Engineer: The target is a bacterial DUF3173 family protein: MYKQIINKDDLVKLGYSDYMAKEIIRLSRLYMLQCGHRYYESRKVSTVPVIAISEILGFELKIKED

The starting binder is an antibody Fv: VH: QVQLVQSGAEVKKPGSSVKVSCKASGGTISTSAVSWVRQAPGQGLEWMGWILPIAGFTNYAQKFQGRVIITADESSNTAYMELNSLKSEDTAVYYCAKDRERSSPPSFYIGSLEFAIWGQGTMVTVSS VL: DIVLTQTPLSLPVSLGDQASISCRSSQSLVNSNGNTNLHWYLQKPGQSPKLLIYKVSNRASGVPDRFSGSGSGTDFTLKISRVEAEDLGVYFCSQAFDGLSVTFGAGTKLELK

In silico complex, binder last:
Amino acid sequence: MYKQIINKDDLVKLGYSDYMAKEIIRLSRLYMLQCGHRYYESRKVSTVPVIAISEILGFELKIKED
Amino acid sequence: QVQLVQSGAEVKKPGSSVKVSCKASGGTISTSAVSWVRQAPGQGLEWMGWILPIAGFTNYAQKFQGRVIITADESSNTAYMELNSLKSEDTAVYYCAKDRERSSPPSFYIGSLEFAIWGQGTMVTVSS
Amino acid sequence: DIVLTQTPLSLPVSLGDQASISCRSSQSLVNSNGNTNLHWYLQKPGQSPKLLIYKVSNRASGVPDRFSGSGSGTDFTLKISRVEAEDLGVYFCSQAFDGLSVTFGAGTKLELK
């Protein structure tokens, strides 16, 4: 079963640096806001949908649940 | 169709800096990555880094980390690459490049870094 | 860094020959969805590089069907079914496995015998 909601640590486990993982999450939150999802206005939201990350990176990201 | 036009050739002394510009027409630079790639005479291609201008987000190749600064001015639709502490080994043609345009792109993206759009190149010669 | 090793470095051909160029990666380029950011470029003398093949096997706009790409994992191939004079130049492979960084192969020069 694949994760649909992704945090920074999930990206670090895939081999992204801490800095890059943080920036990918930030861009994905911005993407969700621009799509009209106001939930992501809160700075405390630290997770994003995997689909947002996939759109930013240009390929489908799949992460298995533990 | 996006086109990229770069600034003219430069001759530089060792230890100095160079700043190459890359102006886009037929589309914006703001919403997808602009990469810089160099090629020393008779040598292969070497990726230096990119900027996603709308986000101010940059990524540099390790070799150039600390010497390269990639910036953009969205109002002039222009990206810049500055390389500091020049050495003779930095003599090369410097290219800006962008991914092929997607038919239904998101509002912004980095992309697959498949460079379909290239500037004409800028020769930078570093000699004493 | 992911290293791409191209072979051969020089490929002499006669016009009309089939040509085959290899690009081998120091690690697998397959991500979880099977997409692989492995691309091919041709650079003719005095020109900027031109994208030929993206994501292993997709021809870029305007690229003739005599060009084909294949491969998976660590081993990738560009084939030209019948070499024409306009195909001469240097071929580069590139990868962007993580979607953030790029490395290029050293190039393969396709030249007349």

Where do they meet?

Analyst: Every structure and binding effect here is a computational prediction, not a measurement. Numbering runs sequentially along each chain. VH covers the target's helical residues, including Met20, Leu27 and Ile56, while VL reaches Tyr16, Met20 and the loop from Phe59 to Lys62.

Engineer: Assess whether VL p.Leu100Asp damages binding.

Analyst: It does; predicted binding suffers. This CDR-L3 leucine rests against target Tyr16 and Met20, and the mutant has no reliable pose. A carboxylate probably fits poorly on that nonpolar surface.

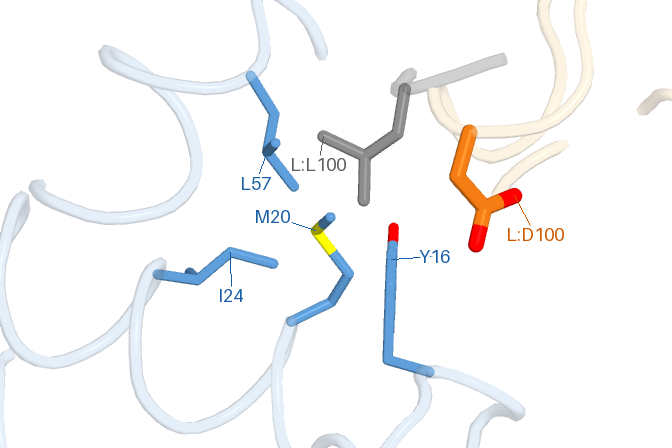
VL p.Leu100Asp, overlaid on the earlier pose near target Tyr16 and Met20, with the old side chain gray, the new orange and target residues blue. Here and below, any dashes link polar atoms that lie close in one sampled model; the discussion ignores those that don't recur across predictions.

Engineer: Is the VH p.Phe108Ile mutant a stronger binder?

Analyst: No, it is predicted to bind about as well. In CDR-H3, phenylalanine spans target Leu27, Leu30, Tyr31, Gln34 and Ile56. Isoleucine keeps only Gln34, adding a backbone hydrogen bond to it. VH Ser107 also bonds to Gln34 and VH Ile110 reaches target Leu27, which may compensate.

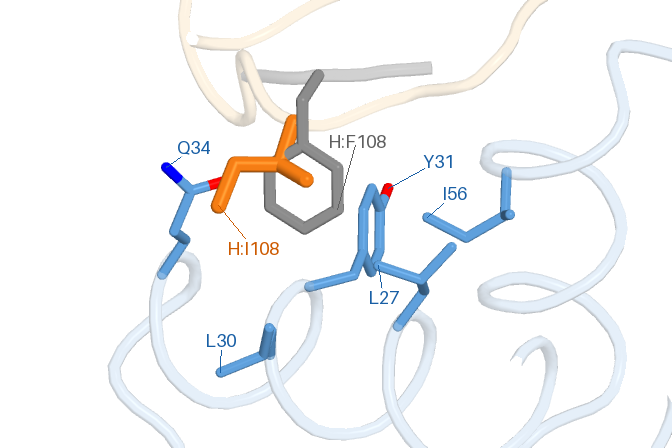
VH p.Phe108Ile with target Leu27, Leu30, Tyr31, Gln34 and Ile56.

Engineer: My colleague thinks VH p.Phe57Tyr binds more poorly than the current lead. Is that true?

Analyst: Yes, the prediction agrees. This CDR-H2 ring lies against target Tyr19, Met20, Glu23 and Leu27. With tyrosine, no dependable pose emerges, perhaps because the hydroxyl finds no room or partner.

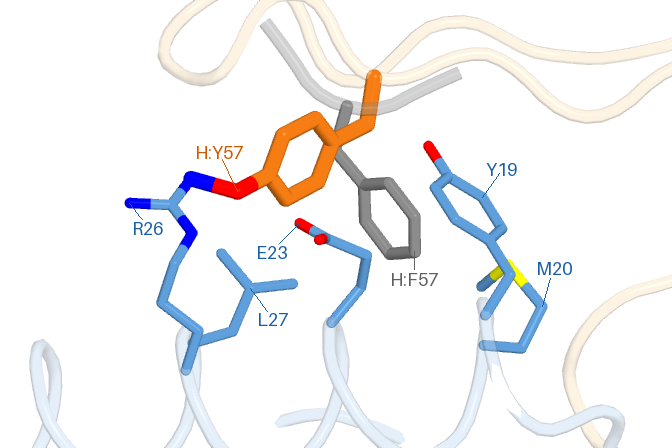
VH p.Phe57Tyr with target Tyr19, Met20, Glu23 and Leu27.

Engineer: Relative to the current lead, is VH p.Phe57Met tighter or looser?

Analyst: Tighter, as modelled, and it becomes the current lead. Methionine keeps target Glu23 and Leu27 while giving up Tyr19 and Met20. A slimmer side chain may settle against the helix more easily than a ring.

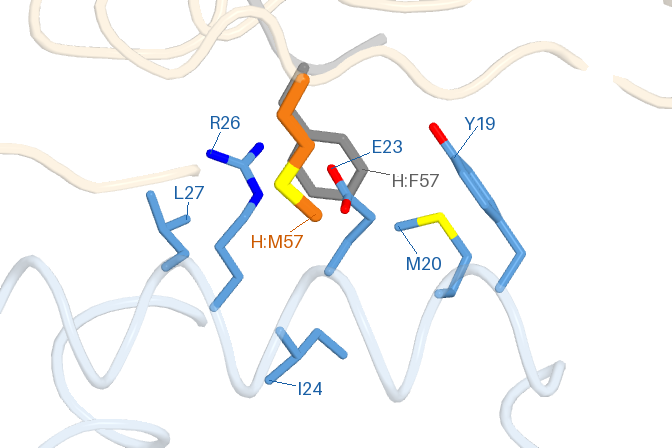
VH p.Phe57Met with target Tyr19, Met20, Glu23 and Leu27.

Engineer: Does VL p.Phe97Glu damage binding?

Analyst: It doesn't; predicted binding is stable, and the current lead stays. Either side chain at this CDR-L3 position only grazes target Phe59. VL Asn37 gains contact with Phe59, while VL Asn33 loses its hydrogen bond to the target's Glu60 backbone.

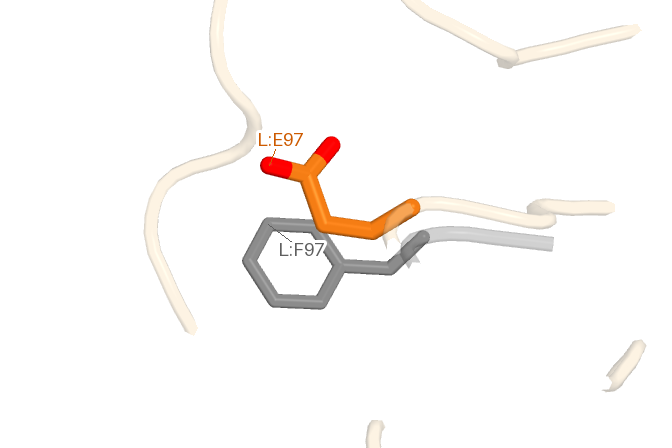
VL p.Phe97Glu, with no target residue close enough to draw.

Engineer: Is VH p.Ser32Gln a stronger binder?

Analyst: No, computed binding is similar. Neither residue at this CDR-H1 position steadily touches the target. VL Asn33 loses contact with target Lys62, and VL Lys55 its hydrogen bond to target Gly58, at no evident cost.

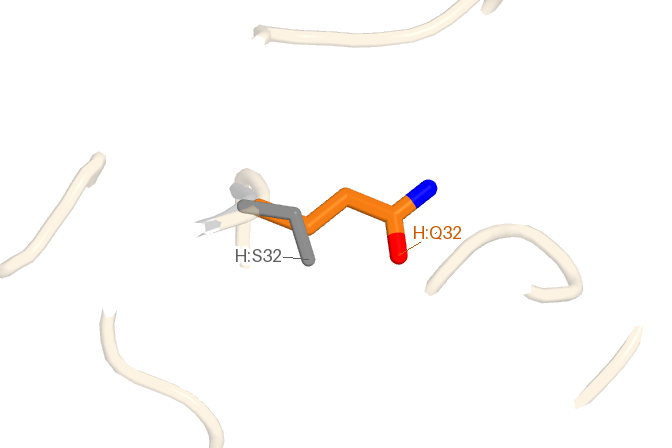
VH p.Ser32Gln, with no target residue within drawing range.

Engineer: Is my colleague right that VL p.Lys55Thr binds more poorly?

Analyst: No, predicted binding is comparable. The CDR-L2 lysine donates a hydrogen bond to the target's Gly58 backbone, whereas the shorter threonine makes no lasting contact. That bond seems dispensable.

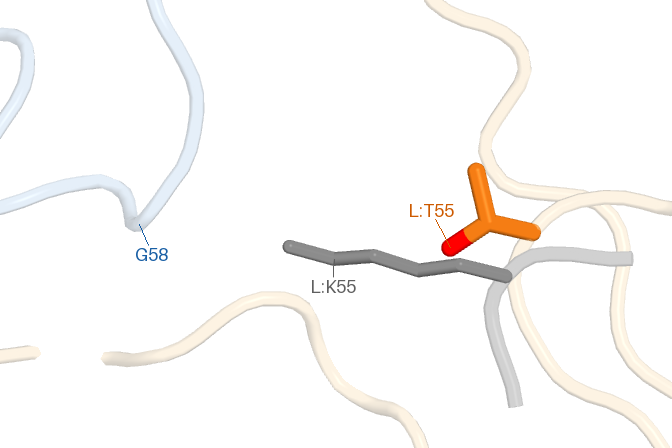
VL p.Lys55Thr with target Gly58.

Engineer: Is VH p.Thr58Ser tighter or looser?

Analyst: Neither; modelled affinity matches the current lead. In CDR-H2, threonine brushes target Tyr19 and Met20, and serine just Met20, so the missing methyl probably contributes little.

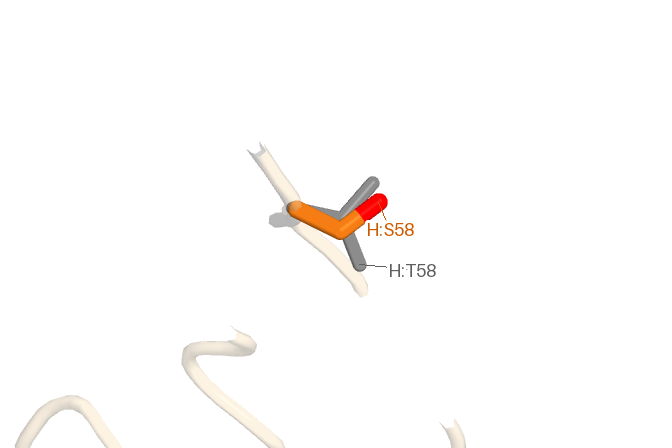
VH p.Thr58Ser, with no target residue near enough to show.

Engineer: Assess whether VH p.Phe108Trp harms binding.

Analyst: It does; predicted binding falls. Tryptophan retains target Leu27, Leu30, Tyr31 and Gln34 but loses Ile56. VH Leu52 also leaves target Leu27, and VH Ala55 loses its backbone hydrogen bond to target Arg26. The larger ring may push CDR-H2 off the helix.

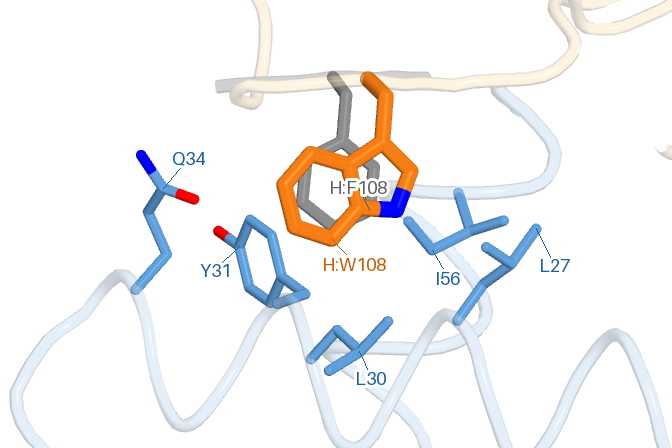
VH p.Phe108Trp with target Leu27, Leu30, Tyr31, Gln34 and Ile56.

Engineer: Does VL p.Asn35Asp bind more strongly?

Analyst: No, it is expected to bind about as well. Both residues at this CDR-L1 position lean on target Phe59. Aspartate adds a hydrogen bond to the target's Glu60 backbone, but exposed bonds compete with water, which may explain the lack of gain.

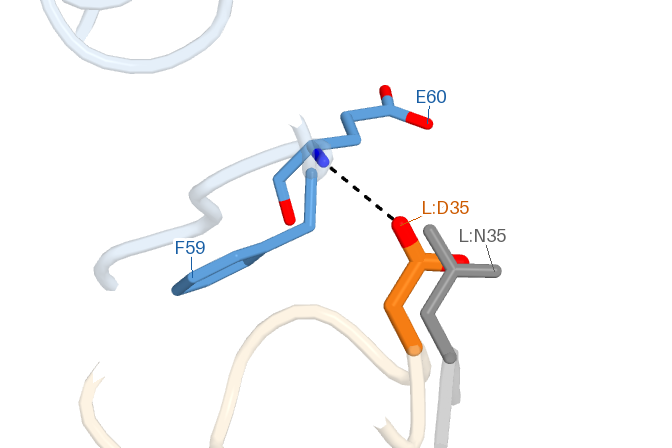
VL p.Asn35Asp with target Phe59 and Glu60.

Engineer: My colleague expects VH p.Tyr109Asn to bind more poorly. What is your opinion?

Analyst: The prediction supports your colleague. Asparagine still touches target Ile56 from CDR-H3, as tyrosine does. The bond from VL Lys55 to target Gly58 disappears, but other mutants tolerate that, so the contacts leave this unexplained. The ring might cover Ile56 better or brace the loop.

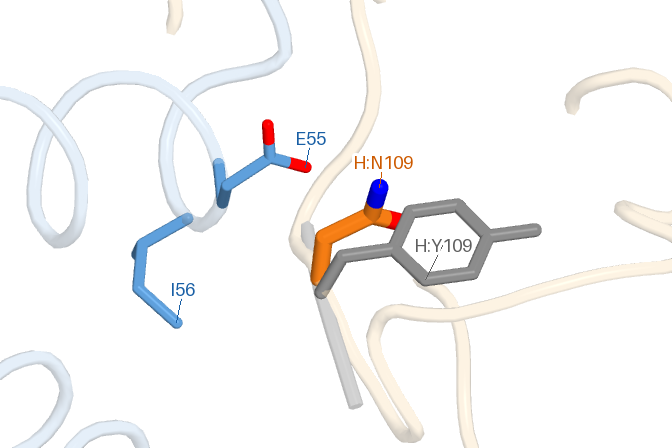
VH p.Tyr109Asn with target Glu55 and Ile56.

Engineer: Is VH p.Ser112Pro tighter or looser than the current lead?

Analyst: Tighter in the prediction, so it joins Met57 in the current lead. Serine hydrogen-bonds to the target's Gly58 backbone, whereas proline nestles against that glycine. VL Leu100 gains target Leu57, although VH Ala55 loses its bond to target Arg26. Proline may stiffen CDR-H3 in a suitable shape.

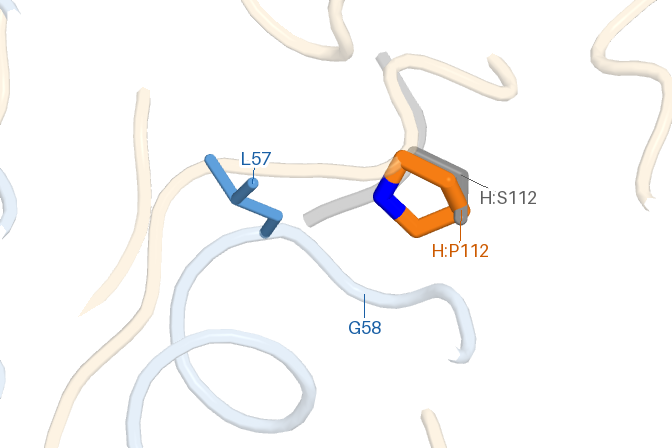
VH p.Ser112Pro with target Leu57 and Gly58.

Engineer: Does VH p.Phe108Gly damage binding?

Analyst: It does; predicted binding suffers badly. In the current lead, phenylalanine touches target Leu27, Leu30, Gln34 and Ile56. With glycine, no credible pose remains. Removing the side chain probably leaves that hydrophobic patch uncovered and loosens the loop.

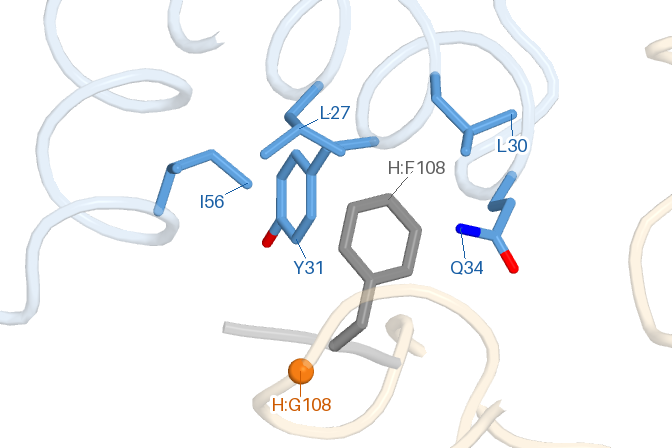
VH p.Phe108Gly with target Leu27, Leu30, Tyr31, Gln34 and Ile56.

Engineer: Is VH p.Phe108Tyr a stronger binder?

Analyst: No, it is a weaker one, as computed. Tyrosine touches and hydrogen-bonds to target Gln34, and VH Ser107 bonds there too, but the ring leaves target Leu27, Leu30 and Ile56. The polar gains apparently cannot repay the lost packing.

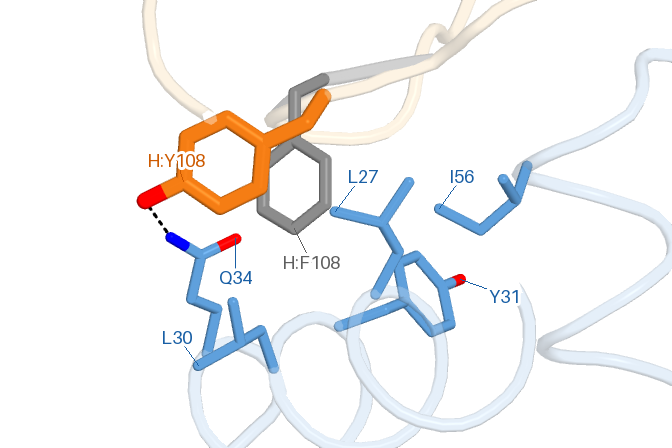
VH p.Phe108Tyr with target Leu27, Leu30, Tyr31, Gln34 and Ile56.

Engineer: Is it true, as my colleague thinks, that VH p.Met57Val binds more poorly?

Analyst: No, it is predicted to bind more strongly and becomes the current lead. Methionine in this background touches target Met20, Glu23 and Leu27; valine keeps Glu23 and Leu27. Contacts alone don't explain the gain, but a compact side chain may fit better and sacrifice less freedom on binding.

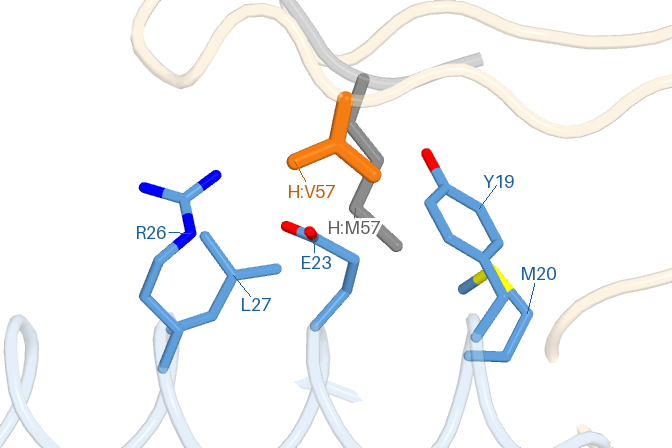
VH p.Met57Val with target Met20, Glu23 and Leu27.

Engineer: Is VH p.Glu114Lys tighter or looser?

Analyst: Neither; predicted affinity matches the current lead, which stays. This CDR-H3 position has no stable target contact with either charge. Shifts elsewhere may cancel: for example, VH Val57 gains target Met20 as VH Asn59 loses it, and VH Ser107 bonds to target Gln34 as VH Phe108 leaves it.

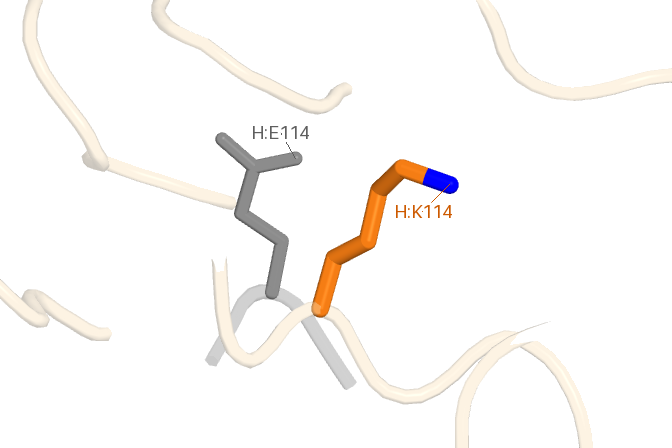
VH p.Glu114Lys, with no target residue close enough to draw.

Engineer: Which design is best overall?

Analyst: The one carrying VH p.Phe57Val and VH p.Ser112Pro: VH: QVQLVQSGAEVKKPGSSVKVSCKASGGTISTSAVSWVRQAPGQGLEWMGWILPIAGVTNYAQKFQGRVIITADESSNTAYMELNSLKSEDTAVYYCAKDRERSSPPSFYIGPLEFAIWGQGTMVTVSS VL: DIVLTQTPLSLPVSLGDQASISCRSSQSLVNSNGNTNLHWYLQKPGQSPKLLIYKVSNRASGVPDRFSGSGSGTDFTLKISRVEAEDLGVYFCSQAFDGLSVTFGAGTKLELK

It is predicted to bind far better than the starting design, with moderate confidence in the interface.

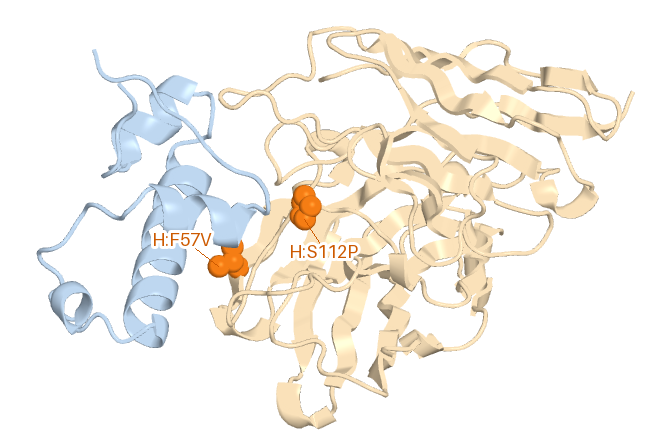
The final complex, target pale blue and binder pale orange, with side chains that differ from the start as orange spheres.

Engineer: What does this target want from a binder?

Analyst: The predictions favor well-fitted nonpolar packing. That means a compact aliphatic residue at VH 57 against target Glu23 and Leu27, and proline at VH 112 against target Gly58. VH 108 suits phenylalanine across the target's Leu27, Leu30 and Ile56 patch, with isoleucine tolerated. Keep VH Tyr109 by target Ile56, and VL Leu100 by target Tyr16 and Met20. The salt bridge from VH Arg102 to target Glu55 and the backbone bond from VH Ile110 to target Ile56 persist, though neither position is varied.

The predictions disfavor aromatic rings at VH 57, glycine, tyrosine or tryptophan at VH 108, asparagine at VH 109 and aspartate at VL 100. Peripheral charge changes and extra hydrogen bonds offer little predicted gain.